A nanobody against a LigA subunit domain from Kangiella

The starting design is a 126-residue nanobody that sits on its target mainly through the CDR2 loop. The target is an extradiol ring-cleavage dioxygenase LigAB LigA subunit domain-containing protein from Kangiella, possibly just one domain of it.

Target sequence: MSTLNKFLTELGTNAKLLEDYKAEPVATMKAAGLNSDEIDAVQHANIAKVKELIGDGGEYPVVVHNVKEHNL

Starting nanobody: QVQLVESGGGPVEAGGSLRLSCAASGRTDDLFAMAWFRQAPGKEREFLSVLRWIVGITSIADSVKGRFTMSRDPAKITVYLQMNGLKPEDTAVYYCAALPGGDGGDTPSEEDYADWGQGTQVTVSS

This is the structural model for those sequences.
Amino acid sequence: MSTLNKFLTELGTNAKLLEDYKAEPVATMKAAGLNSDEIDAVQHANIAKVKELIGDGGEYPVVVHNVKEHNL
Amino acid sequence: QVQLVESGGGPVEAGGSLRLSCAASGRTDDLFAMAWFRQAPGKEREFLSVLRWIVGITSIADSVKGRFTMSRDPAKITVYLQMNGLKPEDTAVYYCAALPGGDGGDTPSEEDYADWGQGTQVTVSS
């Protein structure tokens, strides 16, 4: 499982990571080990590039499934 | 250009629940976020919720917090609005809207949404 896939999955299940991401998106992604190509793809909503960087034949979700509401 | 099709509206009794769906198709390669709005007769269009597609982060308006929930289908570009505890005041046309990518981090306003569905009517009887 790629670092990007792990990060997107964890955002949906880790409330502290989500808070850190909302406050400091780029810094949080960098601290999680994402490289510049991965960070750029997320920041620019490049769905095709994110799917490519996750790899694994493109069968996994491009974005994490978030089942819980977040406070504004 | 993204085509958006809402479904799931209809009549419902007060206290009831509905789940709206919005399926996106067409040019979805730079879809940053999808959102729900509503417009009651004689009122301004009201923001309800937004979901950032890639990261799956949602925000919901204070007026419906605790009653409405936004989610998505990870297998296709489809978002849902689960509406619980419906009141006559929730009677409106509900719209799905798409926000294009390239400007992450800003708080978008209604004018930033490039594509809109035709809407689905929700009517809550007392």

Numbering is sequential along each chain, not by an antibody scheme. In CDR2, I54 nestles among target V42, A45, I47 and V50, with W53 also against I47. V55 meets target L11 and Y21, I57 meets L18 and Y21, and R52 hydrogen-bonds to Y21. From CDR1, F32 rests on target A45.

All structures and outcomes here are model predictions, untested by experiment. Each step mutates the nanobody and is compared with the reference, the best design so far.

Q: What does I54→W/I57→Y do?

A: It is expected to hurt. The model cannot place the variant reliably, so the start remains the reference. Both isoleucines lie against hydrophobic helix surfaces, where aromatic rings may be too bulky.

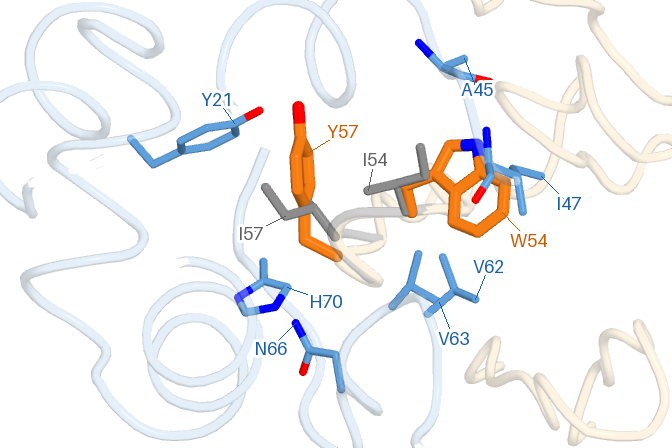
I54→W/I57→Y overlaid on the reference pose near target Y21, A45 and I47, with old side chains gray, new ones orange and target residues blue. In every panel, a dashed line is a polar contact in that particular model; a bond that most other predictions lack is treated as absent in the text.

Q: What about D30→F/G56→R/P108→D?

A: Predicted affinity is higher, and this becomes the reference. In CDR1, D30 only grazes target A45, whereas F30 lies against H44 and N46. In CDR2, G56 skims target V63 and V64, while the long R56 reaches L8 and Y60. D108 in CDR3 brushes target K68, where proline had no steady contact. The pose shifts, adding backbone hydrogen bonds from D29 to target I47 and A48, and from L31 to A45. The added contact plausibly helps, but no single mutation can be credited.

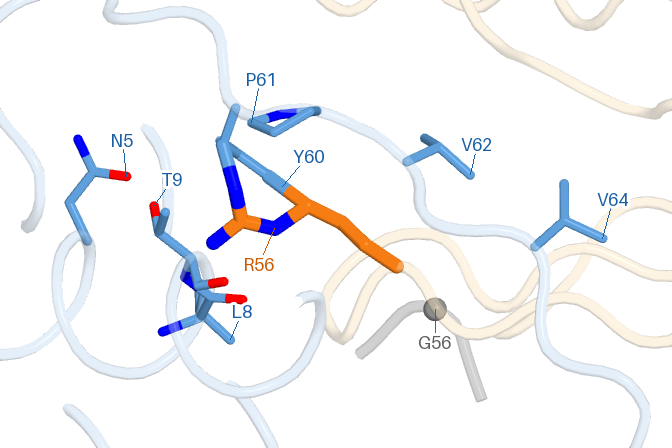
G56→R with target L8, Y60 and P61.

Q: How does D103→L/D106→S fare?

A: Predicted affinity is lower, so the reference stays. In CDR3, position 103 has no steady contact either way, and 106 trades a faint touch on target N71 for one on H70. The pose shifts and R56 leaves target Y60, which may explain the decline.

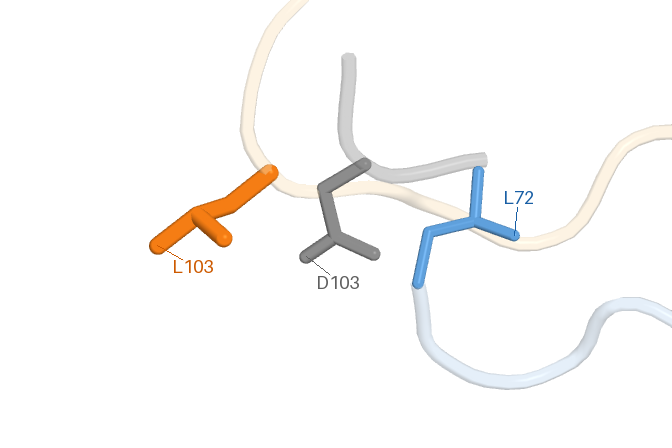
D103→L with target L72.

Q: What follows from R52→L/I54→K/G104→Y?

A: This is expected to hurt badly, and with no dependable pose it is dropped. Leucine cannot keep the salt bridge R52 now makes with target E69, and lysine brings charge to the hydrophobic site of I54. Either could be costly. G104 in CDR3 only brushes target N71.

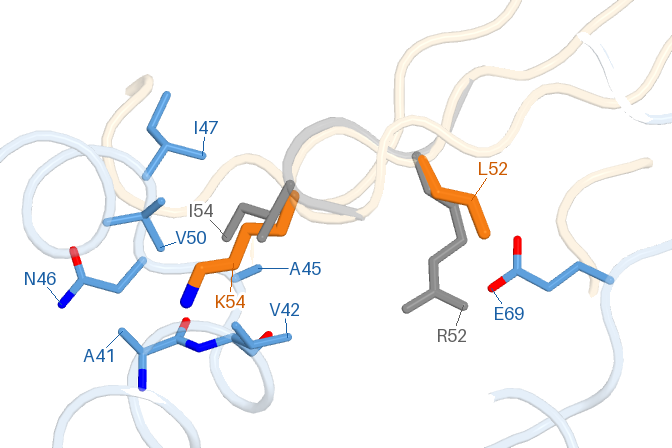
I54→K and R52→L overlaid on the reference pose near target V42, I47 and E69.

Q: And L51→P/T107→V?

A: Predicted affinity is much lower, the placement is uncertain, and the reference holds. L51 leans on target V62, and proline could distort the backbone entering CDR2. T107 in CDR3, which loses its hydroxyl, only grazes target E69.

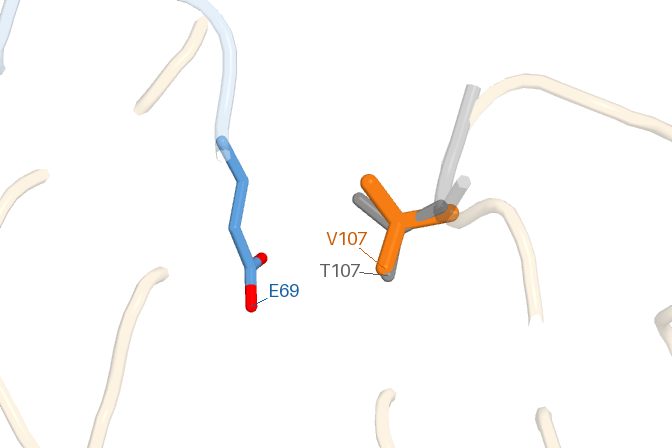
T107→V overlaid on the reference pose near target E69.

Q: What happens with I54→F/R56→W?

A: The pair is expected to hurt greatly and is set aside, with no trustworthy pose. Rigid rings may fit poorly where branched I54 meets the target helices and flexible R56 reaches target L8 and Y60.

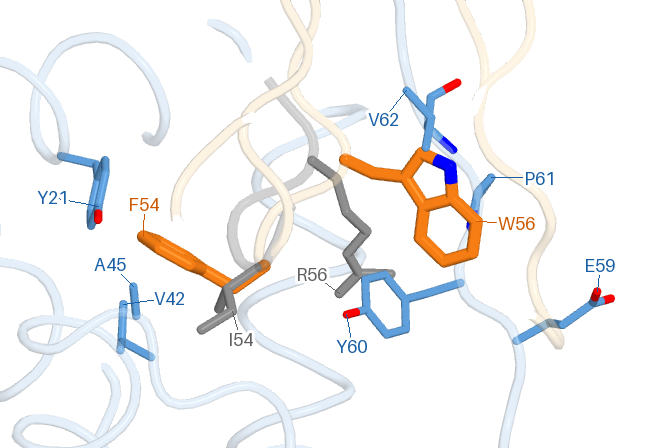
I54→F/R56→W overlaid on the reference pose near target V42, A45 and Y60.

Q: How does L51→F/R56→T compare?

A: Predicted affinity falls sharply, so the reference is unchanged. The model finds no convincing placement. Threonine probably cannot reach target L8 and Y60, and phenylalanine may crowd the spot where L51 meets target V62.

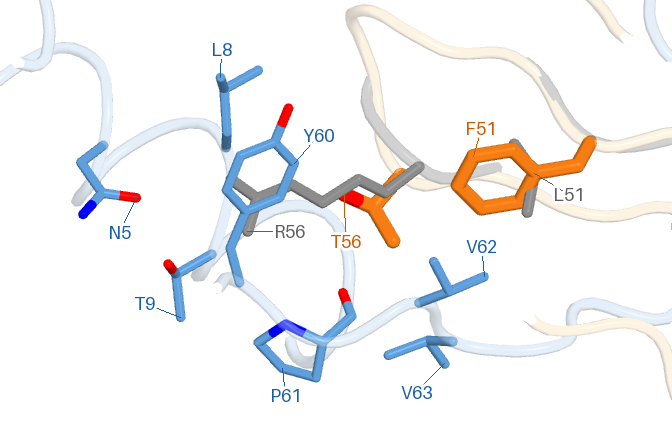
R56→T and L51→F overlaid on the reference pose near target L8, Y60 and V62.

Q: What does R52→L/R56→G/T107→R do?

A: It is expected to hurt severely and is discarded, its pose unresolved. It removes both the R52 salt bridge to target E69 and the side chain reaching target L8 and Y60. An arginine at 107, near E69, apparently cannot compensate.

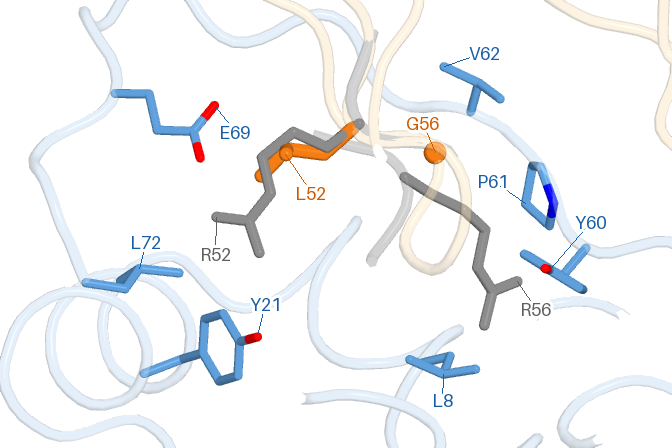
R56→G and R52→L overlaid on the reference pose near target L8, Y60 and E69.

Q: What about F30→A/R52→K/G104→Y?

A: Predicted affinity is far lower, with no reliable pose, and the reference stands. Alanine removes the ring lying against target H44 and N46. Lysine keeps the charge of R52 but may pair differently with target E69, while tyrosine adds bulk near target N71.

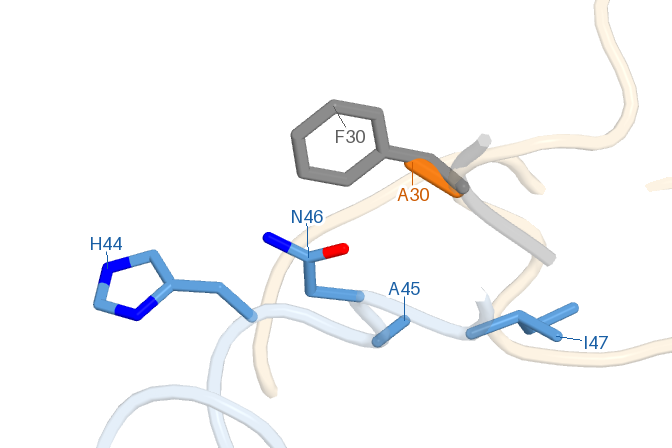
F30→A with target H44, A45 and N46.

Q: How does F30→H/V55→L/R56→P fare?

A: It is expected to hurt considerably and is not kept, the placement being doubtful. Histidine offers target H44 and N46 a more polar ring, and leucine enlarges the side chain facing target L11 and Y21. Proline removes the reach of R56 and constrains CDR2.

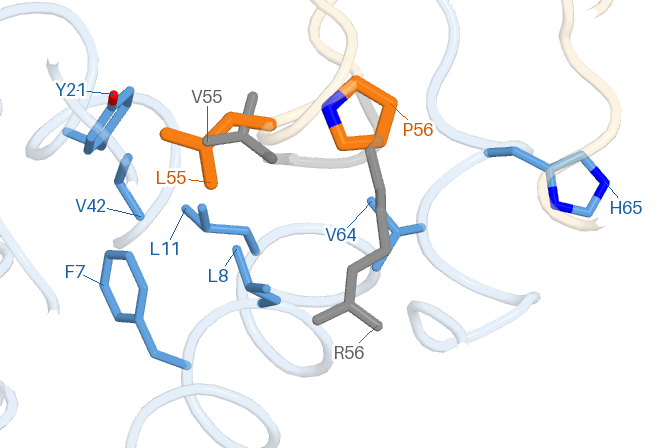
R56→P and V55→L with target L8, L11 and Y21.

Q: And R56→K/D106→Y?

A: Predicted affinity drops steeply, and the reference remains. No credible pose emerges. Positive charge alone may not replace arginine beside target L8 and Y60, though swapping D106 for a bulky ring near target N71 could also be responsible.

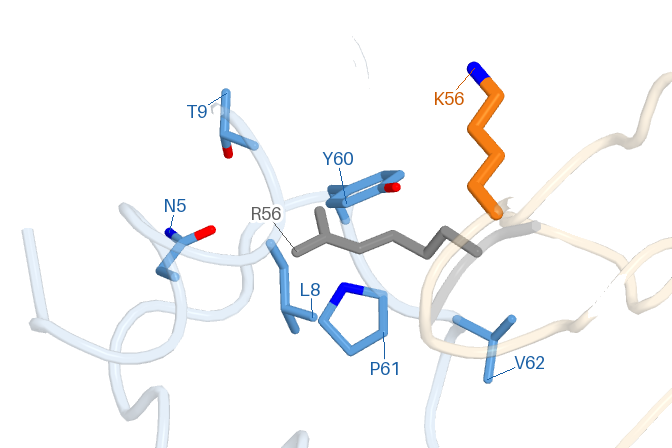
R56→K with target L8, Y60 and P61.

Q: What comes of V55→L/T58→Y?

A: The pair is expected to help and becomes the reference. L55 keeps valine's partners, target L11 and Y21. In CDR2, T58 gives up side-chain hydrogen bonds to the backbone of target V63 and H65, but Y58 lies against V64 and retains the backbone-to-backbone bond with H65. Elsewhere, I57 leaves target Y21 and framework R72 leaves Y60. Better hydrophobic coverage may outweigh those losses. L55 is evidently tolerated here, which points toward its companions in the earlier triple mutant.

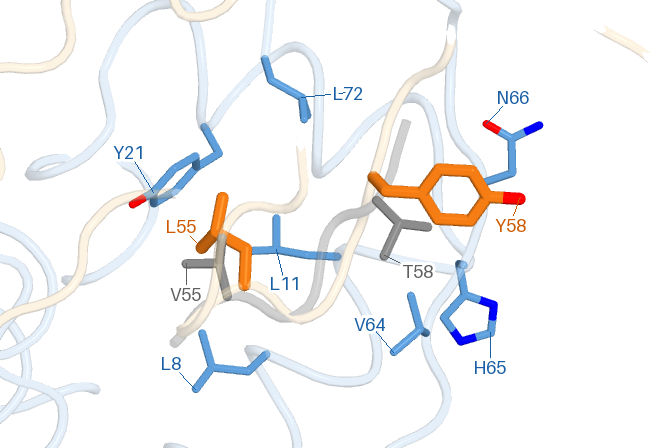
T58→Y and V55→L with target L11, Y21, V64 and H65.

Q: What does L51→W/R56→S do?

A: Predicted affinity is much lower, and the variant, lacking a settled pose, is dropped. R56 now hydrogen-bonds to target N5 and lies along L8, probably beyond serine's reach. L51 has no steady target contact at this point, but tryptophan might disturb the loop.

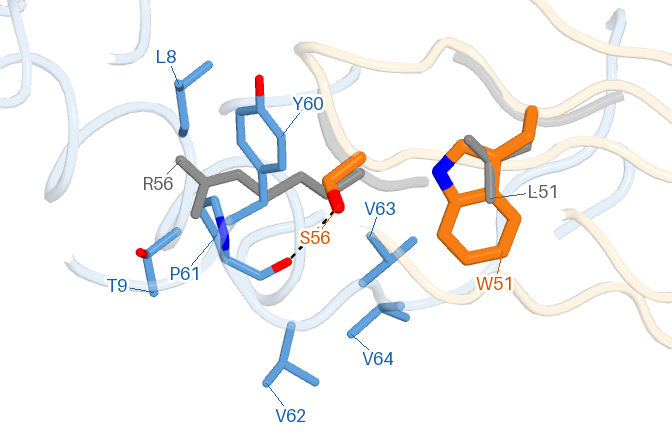
R56→S and L51→W with target L8, Y60 and V62.

Q: How about D29→S/F32→E?

A: This is expected to hurt, so the reference stays. S29 preserves the backbone bonds to target I47 and A48 but loses the packing against A48. E32 still meets target A45, putting charge beside a nonpolar side chain, and F30 slips off A45. Poorer CDR1 packing is a plausible cause.

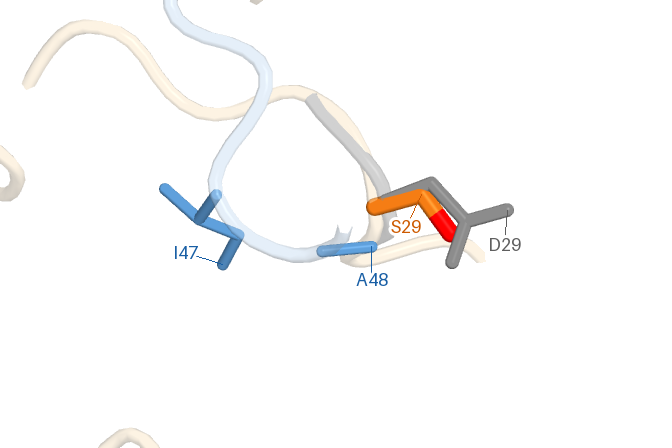
D29→S with target I47 and A48.

Q: What happens with F30→N/I54→W/R56→M?

A: Predicted affinity is far lower, no pose is dependable, and the reference holds. Asparagine removes the ring covering target H44, A45 and N46. Tryptophan may overfill the I54 site, and methionine cannot reproduce arginine's hydrogen bond to target N5.

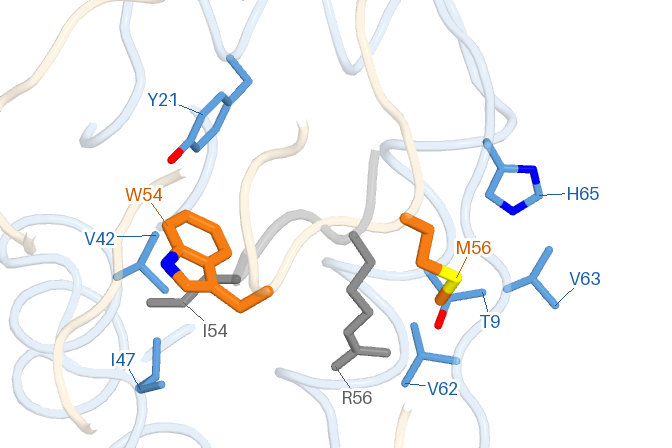
I54→W and R56→M overlaid on the reference pose near target T9, V42 and I47.

Q: What does D103→L/D106→S do on the current reference?

A: This time it is expected to help, and it is carried forward. Neither aspartate has a steady contact, and L103 and S106 merely brush target Q43 and N71. Framework R72 regains target Y60 and P74 meets V62, while D29 loses its backbone bond to A48 and F30 leaves A45. The local contacts do not explain the gain. The same pair hurt before L55 and Y58 were present, so its effect seems to depend on context.

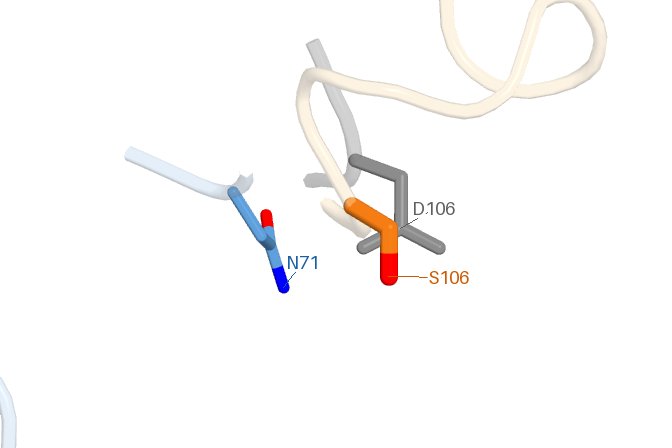
D106→S with target N71.

Q: And F30→L/I54→Y?

A: Predicted affinity falls greatly, and the variant is not kept. The model cannot position it with confidence. Leucine takes the ring away from target H44 and N46, while tyrosine brings bulk and a hydroxyl among target V42, A45, I47 and V50.

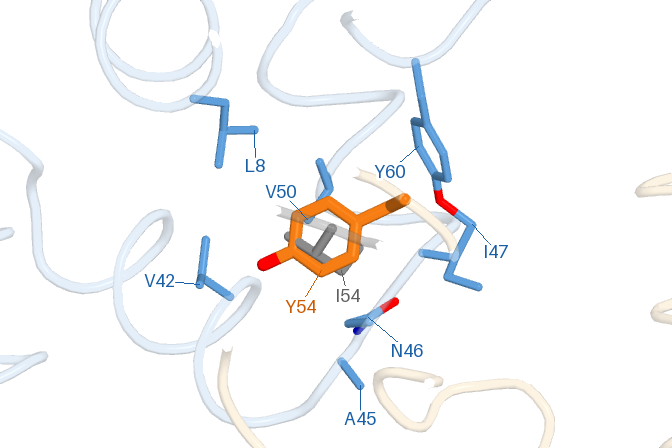
I54→Y overlaid on the reference pose near target V42, A45, I47 and V50.

The best design carries D30→F/V55→L/G56→R/T58→Y/D103→L/D106→S/P108→D. Its predicted affinity is far higher than the start's, and its interface is modelled confidently.

Final nanobody: QVQLVESGGGPVEAGGSLRLSCAASGRTDFLFAMAWFRQAPGKEREFLSVLRWILRIYSIADSVKGRFTMSRDPAKITVYLQMNGLKPEDTAVYYCAALPGGLGGSTDSEEDYADWGQGTQVTVSS

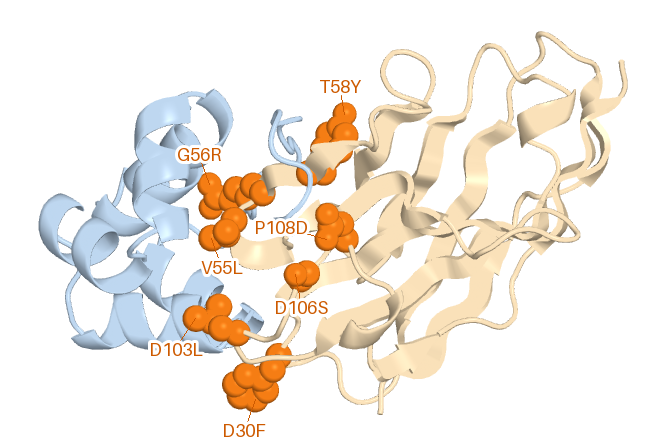
The whole final complex, target pale blue and nanobody pale orange, with side chains that differ from the start as orange spheres.

The predictions favor an interface centered on CDR2. Against the target helices, they favor aliphatic side chains: I54 for V42, A45, I47 and V50, L55 for L11 and Y21, and I57 for L18. They favor a long hydrogen-bond donor at 56, where arginine bonds to target N5 and T9 and lies along L8 and P61. Aromatic Y58 covers target V64, H65 and N66 while pairing with the backbone of H65 and V67.

In CDR1, the predictions favor F30 against target H44 and N46, supported by backbone bonds from D29 and L31 to target I47 and A45. Polar residues hold the target's tail: R52, S59 and T107 hydrogen-bond along target E69 to L72, and D108 rests against H70 and N71.

The predictions disfavor aromatic or charged residues at 54, and replacing F30, L51, R52 or R56. Those mutations always came with others, so each warning is an inference from a pattern.